Mutating an antibody against a Mut7-C domain-containing protein

The target was a bacterial ubiquitin Mut7-C domain-containing protein, possibly a single domain of it: MINVTVKLSADLRRYRPALKIDESLPLSVPEETTLLELLSGILQIPAHAIAIPIVNGVKCKLNQKLAEGDQVAFWPPMAGG

The starting antibody Fv, numbered sequentially along each chain: VH: QVQLVQSGAEVKKPGSSVKVSCKASGGSANLGLLSWVRQAPGQGLEWMGWIIAIYGKTNYAQKFQGRVIITADESSNTAYMELNSLKSEDTAVYYCAKGVLLPDPSSGKYYFVPLAIWGQGTMVTVSS VL: DIVLTQTPLSLPVSLGDQASISCRSSQSLLSSDGNSDLHWYLQKPGQSPKLLIYKASTRLSGVPDRFSGSGSGTDFTLKISRVEAEDLGVYFCSQGPSILSLTFGAGTKLELK

Modelled complex:
Amino acid sequence: MINVTVKLSADLRRYRPALKIDESLPLSVPEETTLLELLSGILQIPAHAIAIPIVNGVKCKLNQKLAEGDQVAFWPPMAGG
Amino acid sequence: QVQLVQSGAEVKKPGSSVKVSCKASGGSANLGLLSWVRQAPGQGLEWMGWIIAIYGKTNYAQKFQGRVIITADESSNTAYMELNSLKSEDTAVYYCAKGVLLPDPSSGKYYFVPLAIWGQGTMVTVSS
Amino acid sequence: DIVLTQTPLSLPVSLGDQASISCRSSQSLLSSDGNSDLHWYLQKPGQSPKLLIYKASTRLSGVPDRFSGSGSGTDFTLKISRVEAEDLGVYFCSQGPSILSLTFGAGTKLELK
Repeated sequence: MINVTVKLSADLRRYRPALKIDESLPLSVPEETTLLELLSGILQIPAHAIAIPIVNGVKCKLNQKLAEGDQVAFWPPMAGG
Repeated sequence: QVQLVQSGAEVKKPGSSVKVSCKASGGSANLGLLSWVRQAPGQGLEWMGWIIAIYGKTNYAQKFQGRVIITADESSNTAYMELNSLKSEDTAVYYCAKGVLLPDPSSGKYYFVPLAIWGQGTMVTVSS
Repeated sequence: DIVLTQTPLSLPVSLGDQASISCRSSQSLLSSDGNSDLHWYLQKPGQSPKLLIYKASTRLSGVPDRFSGSGSGTDFTLKISRVEAEDLGVYFCSQGPSILSLTFGAGTKLELK
């Protein structure tokens, strides 16, 4: 198991309604877990809901493997209207 | 609370295929990361693979690579496991099991347990 | 590859006995927060496995307190303080060394003498 924290920005908090603004979600997940597996497998958030995945302040791809202590943030697409 | 309900028992001939279904119901029922596990009569448990149901990405155990196909239909909250080129040694009970984030109040952390909720099992008999 | 070794494979008991089941991992399951990623399941006759204990010692809600898990790293124990008829069946330990695979012990059959 590796320990990570996840921040769901803007409208993504609708997938975790009890989560307060700026509150991080501390998780223990299996080794070799990718951002996609965390997002869609564990958190059950559709991949098309994400515009910008960030790990430790750096924009990343969903196939990136997580590491111990990673700070993960997910941002939705900007709405056009 | 979430329940996983599987399709009924099947009898198959060697060389054929079987497709077992697993439907989530109750509560905020989603499949999530859903695994298939089998148990031959009198034997232990053998993990076959998983699917990320809302995305469709799969991961198969090496033993089953090339013979197993796991799919999901998000609209019906149903996953499927298809096993091809059946042999007598494929006679087993086939289970689906879903992962759940379980809380630890002492730490405020959530732990992912991949096989937290199990279906009732589906007996597949491959007769010669 | 992590191997989980359960002992004994068969555990004959009388109702009311204390039972103790061992699971040993070929590699440490200890994470950086001090928890061990080991889970215990009971499979009653004719039923699917059911989760009893996760993270070595945390009982799932609704599991009776006569069940207790202990151990850390490589050596783990499940104890039943007073065996009841509903506790009979096969106990499995399990862990997932990564999201890419899951492993099980061979099981311990808890049965009447």

All structures and outcomes here were computed, and none was measured in an experiment.

1. The first design was heavy I52N+P114R with light P97R. Heavy I52 lay against target E37, S40 and G41, heavy P114 had no lasting contact, and light P97 grazed target E31. The combination was predicted to be strongly deleterious, leaving the starting antibody as the incumbent. The complex could not be modelled reliably, so no single mutation could be blamed.

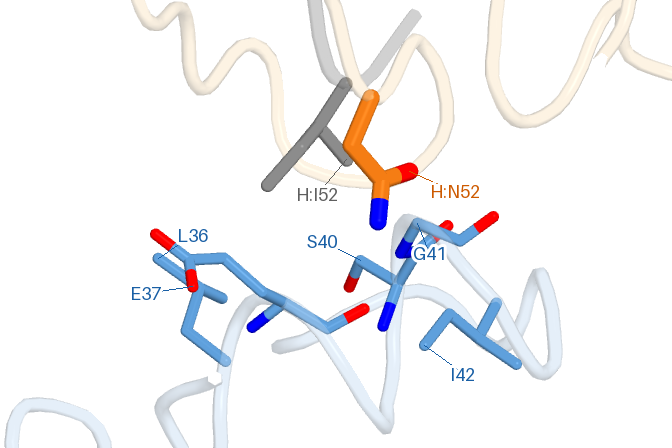
Heavy I52N overlaid on the earlier pose near target E37, S40 and G41, with the old side chain gray, the new one orange and target residues blue. The close-ups each come from a single predicted structure, whose polar contacts are dashed; the text goes by what most predictions agree on, which may be fewer bonds.

2. Next came heavy Y55H+F112P. Y55 touched target L36 and A47, while F112 rested on target P30 and I42 and hydrogen-bonded to S28, backbone to backbone. This design was expected to be a much weaker binder, and its placement was uncertain. Proline lacks a backbone NH, so it may have disrupted the pairing with target S28.

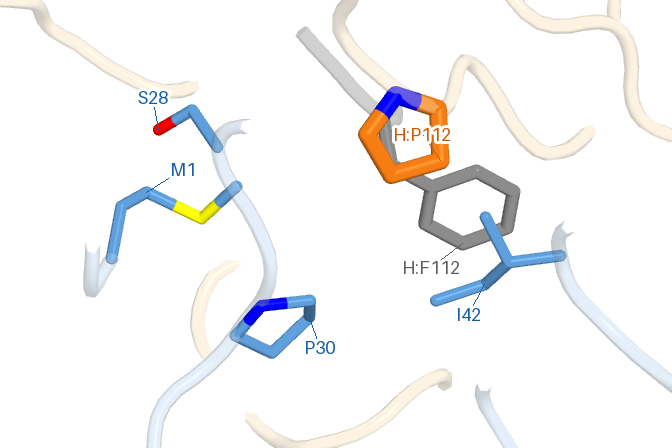
Heavy F112P near target S28, P30 and I42.

3. Heavy L101Q+Y110R was combined with light S32A. Heavy L101 contacted target L27 and I42, heavy Y110 touched L25 and paired with the backbone of P26 and S28, and light S32 hydrogen-bonded to target N3 and E68. The prediction was strongly deleterious, with no dependable structure. Polar side chains probably suited the hydrophobic patch poorly, and alanine had no hydroxyl to offer.

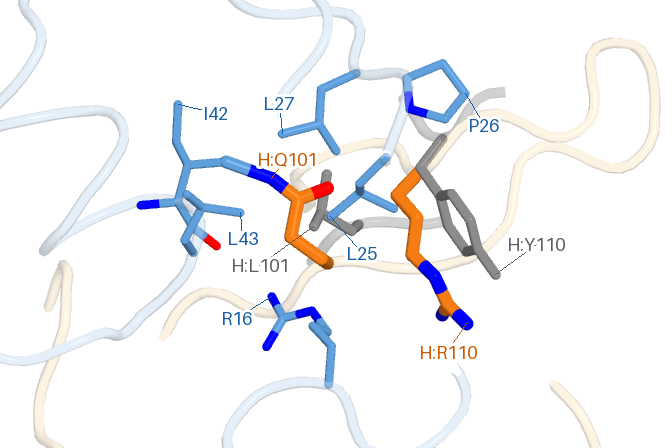
Heavy L101Q+Y110R near target L25, P26, L27 and I42.

4. Light P97R+L100S altered CDR-L3, where P97 skimmed target E31 and L100 leaned on target E32. The result was expected to be a much stronger binder and became the incumbent. R97 formed a salt bridge and a backbone hydrogen bond with target E31, while S100 made no persistent contact. Placing a positive charge beside this acidic loop, and removing a leucine from it, plausibly explained the gain, though the effects were not separated.

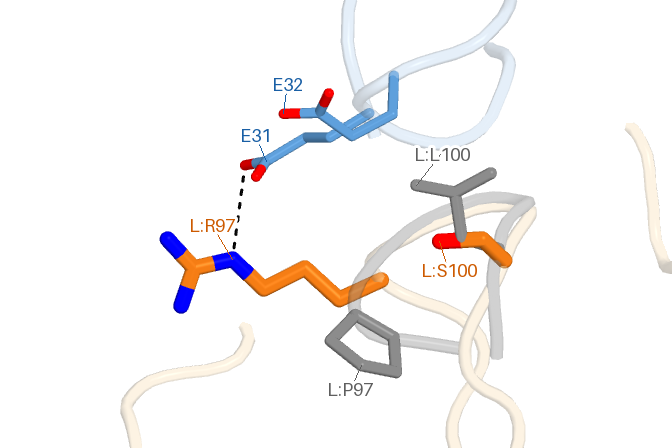
Light P97R+L100S beside target E31 and E32.

5. On that background came heavy Y111E with light S31L. Heavy Y111 sat against target S28, and light S31 against target M1. The pair was predicted to be strongly deleterious and was dropped. Heavy E111 hardly reached S28. Light L31 still touched M1, but light D33 lost target N3 and light D37 lost its hydrogen bond to the M1 backbone. Losing the ring and disturbing CDR-L1 may both have mattered.

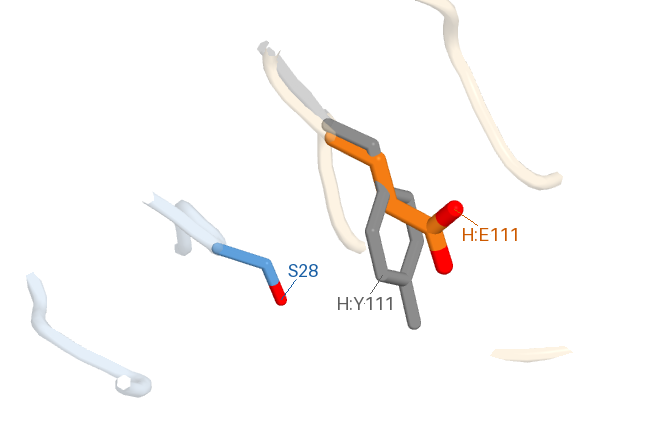
Heavy Y111E beside target S28.

6. Heavy I52N+I54S+S106D followed. In the incumbent, I52 touched target L36, E37, S40 and G41, I54 touched target S40, Q44, I45 and P46, and S106 had no regular partner. This design was predicted to be beneficial and became the new incumbent. N52 hydrogen-bonded to target E37, S40 and the L36 backbone, S54 only brushed S40, and D106 stayed unengaged. Heavy K98 also gained a hydrogen bond to target Q44, and light S100 to target E32.

An amide seemed well suited to this polar helix face. With I52N and light P97R now both accommodated, suspicion for design 1 fell on heavy P114R.

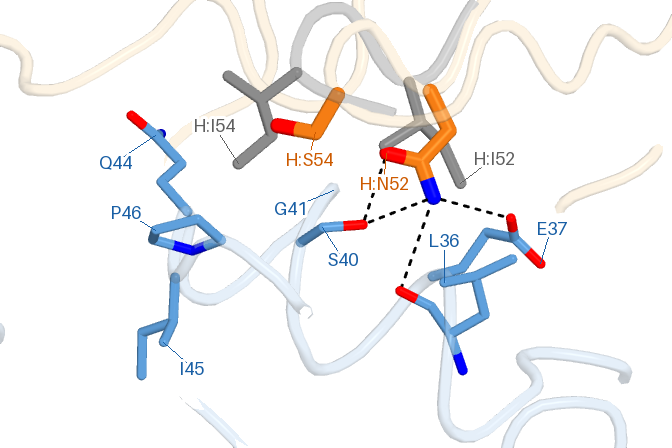
Heavy I52N+I54S near target L36, E37, S40 and Q44.

7. Heavy L33Y+L101E was joined by light S98N. Heavy L33 touched target G41 and bonded to its backbone, heavy L101 covered target L27 and I42, and light S98 grazed target P30 through E32. A much weaker binder was expected, and the incumbent stayed. Heavy Y33 added contact with target E37 and I42, and heavy E101 reached R16 in a salt bridge but left I42. Light N98 lost touch with the target. Heavy W50 lost E37, and heavy N52 its bonds to L36 and E37, perhaps crowded by the tyrosine.

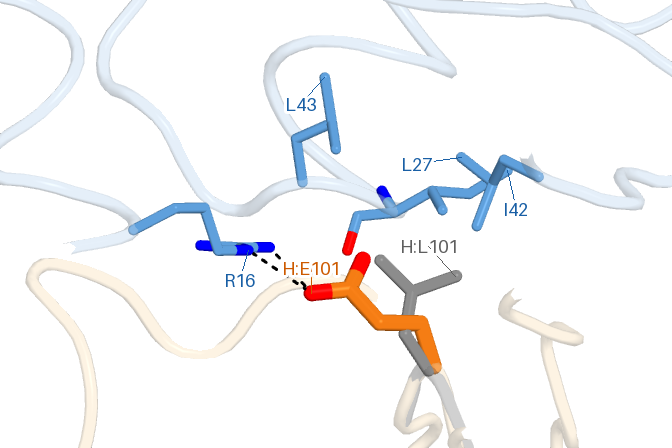
Heavy L101E near target R16, L27 and I42.

8. In heavy A29S+P105Y+P114R, only A29 had met the target, lightly at Q44. The mutations were predicted to be strongly deleterious, and no trustworthy complex emerged. Lost contacts could hardly explain this, but the prolines may have helped shape CDR-H3.

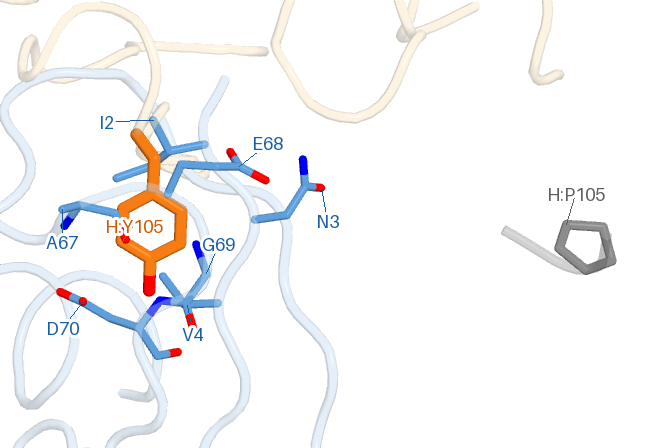
Heavy P105Y overlaid on the earlier pose near target N3, E68 and G69.

9. The next design paired heavy N30D+Y111F with light I99F. Heavy N30 touched target Q44 and heavy Y111 touched S28. Light I99 nestled among target P30, E32, T33 and E37, with a backbone bond to E31. This was expected to be a much weaker binder. Heavy F111 kept S28, but heavy D30 drew back from Q44, and light F99 lost E32 and the E31 bond. Heavy N52's bonds to L36 and E37 vanished, as did light S100's to E32. The ring may have fitted the isoleucine's niche poorly.

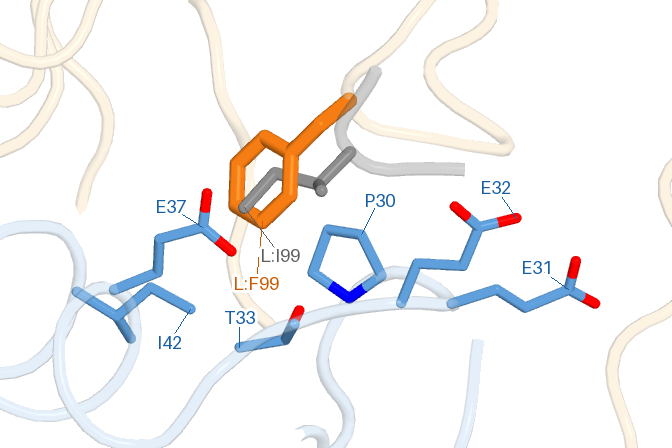
Light I99F among target P30, E31, E32, T33 and E37.

10. Heavy A29S+P114R repeated part of design 8, replacing the alanine that grazed target Q44 and a proline without stable target contact. It too was predicted to be strongly deleterious, again without a reliable model. Heavy P105Y was therefore not needed for that loss. P114R was common to designs 1, 8 and 10, suggesting an effect on loop shape, although it was never tested alone.

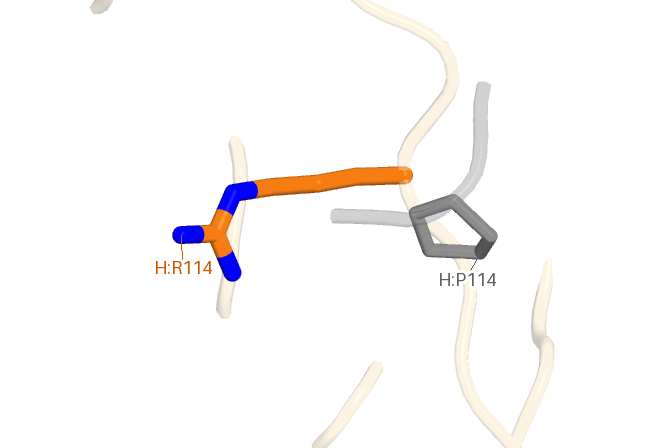
Heavy P114R overlaid on the earlier pose, with no target residue near enough to draw.

11. Heavy Y55L+Y110F came with light R97I. Heavy Y55 touched target L36, heavy Y110 lay along target L25, P26 and S28, and light R97 held the salt bridge to target E31. The expectation was a much weaker binder. Both heavy replacements kept their contacts, with F110 adding L27, and light I97 made backbone bonds to target M1 and E31. The salt bridge was gone, however, as were heavy N52's bonds to L36 and E37, and these losses probably outweighed the gains.

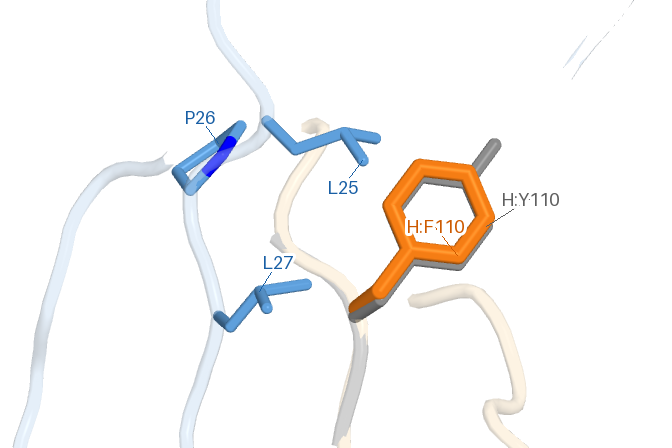
Heavy Y110F beside target L25, P26 and L27.

12. Heavy G32T+Y110F was tried with light I99H. Heavy G32 skimmed target S40, G41 and Q44, heavy Y110 ran along the target strand, and light I99 filled its niche by target P30 and E37. The set was predicted to be strongly deleterious, and its binding mode was unresolved. Since heavy F110 had kept its contacts in design 11, added bulk at heavy 32 or another ring at light 99 seemed likelier causes.

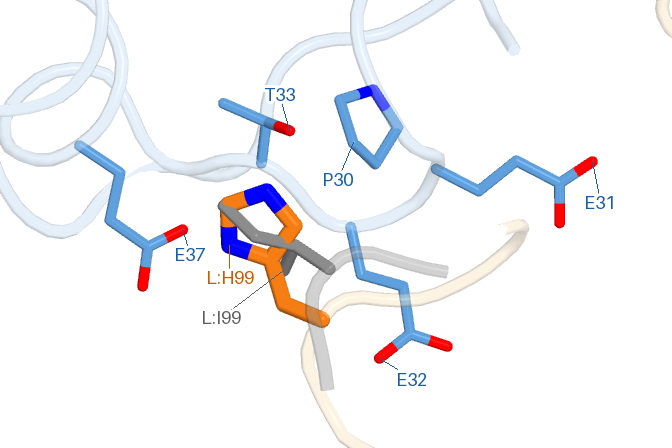
Light I99H among target P30, E31, E32, T33 and E37.

13. Heavy Y55D with light I99R changed the residues against target L36 and against target P30, E32, T33 and E37, respectively. This design was expected to be a weaker binder, though by a smaller margin. Heavy D55 still touched L36. Light R99 formed a salt bridge with E37 but gave up P30 and T33, and heavy N52 lost its bonds to L36 and E37. Arginine may have competed for a glutamate that the heavy chain already engaged.

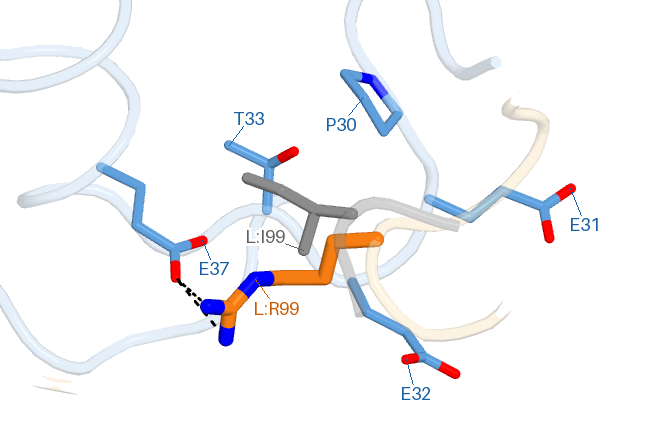
Light I99R near target P30, E32, T33 and E37.

14. Heavy G32T+W50L replaced the glycine close to target S40, G41 and Q44 and the tryptophan against target E37. It was predicted to be strongly deleterious. T32 hydrogen-bonded to the backbone of S40 and G41, but L50 made no lasting contact. Heavy L33 lost its backbone bond to G41, and heavy N52 its bonds to L36 and E37. The new bonds apparently came at the cost of the existing fit to the helix.

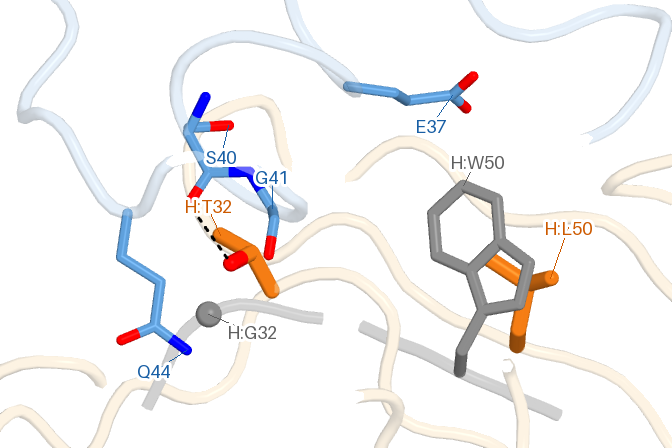
Heavy G32T+W50L near target E37, S40, G41 and Q44.

15. Heavy N52M+Y111F was combined with light S100K. Heavy N52 hydrogen-bonded to target L36, E37 and S40, heavy Y111 touched target S28, and light S100 bonded to target E32. Here a much weaker binder was expected. Heavy M52 touched the helix without hydrogen bonding, and heavy F111 kept S28. Light K100 formed a salt bridge with E37, while heavy K57 lost its own and light I99 lost its E31 bond. The lysine seemed merely to displace an existing partner.

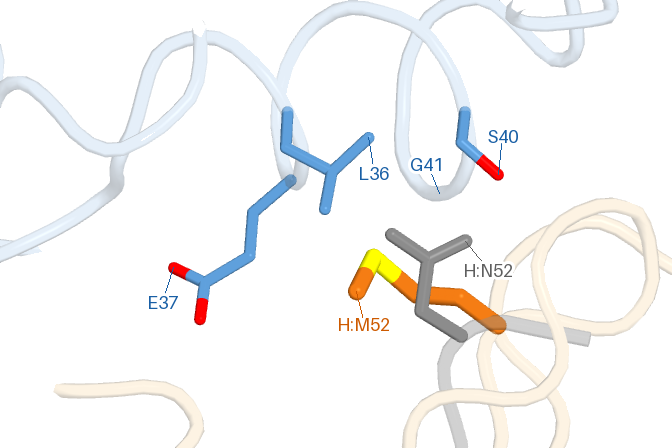
Heavy N52M against target L36, E37, S40 and G41.

The best overall was design 6, carrying heavy I52N+I54S+S106D and light P97R+L100S. It had a confidently modelled interface and was expected to be a much stronger binder than the starting antibody.

Its sequence was: VH: QVQLVQSGAEVKKPGSSVKVSCKASGGSANLGLLSWVRQAPGQGLEWMGWINASYGKTNYAQKFQGRVIITADESSNTAYMELNSLKSEDTAVYYCAKGVLLPDPDSGKYYFVPLAIWGQGTMVTVSS VL: DIVLTQTPLSLPVSLGDQASISCRSSQSLLSSDGNSDLHWYLQKPGQSPKLLIYKASTRLSGVPDRFSGSGSGTDFTLKISRVEAEDLGVYFCSQGRSISSLTFGAGTKLELK

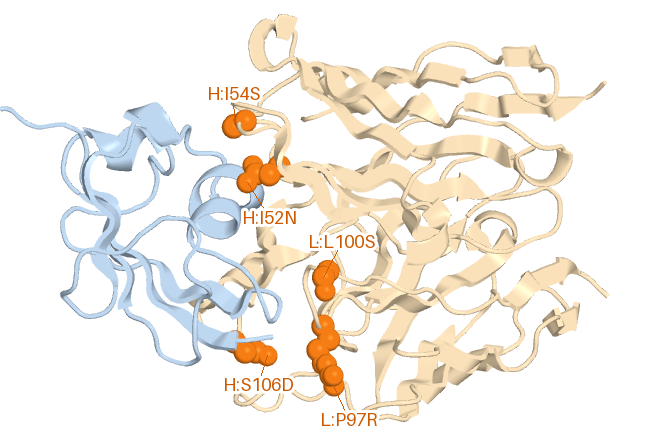
The final complex, with the target pale blue, the antibody pale orange and the mutated side chains as orange spheres.

Although mutations were always tested in groups, the predictions favored a consistent pattern. Along the target strand from L25 to S28, they favored backbone pairing by heavy Y110 and F112, with hydrophobic heavy L101 and F112 covering L27, P30 and I42. At the acidic target loop, they favored a positive light R97 for E31, a small polar light S100 for E32, and an aliphatic light I99. On the target helix, they favored an amide at heavy 52, with heavy W50 and K57 against E37, heavy L33 at G41 and heavy Y55 at L36. Small polar residues in CDR-L1 suited target M1, N3 and E68.

The predictions disfavored designs that put polar residues at heavy 101, bulk at heavy 32 or 33, rings at light 99, or extra positive charges at target E37, and those that replaced heavy P114. New contacts did not compensate in any design that lost heavy N52's hydrogen bonds to target L36 and E37.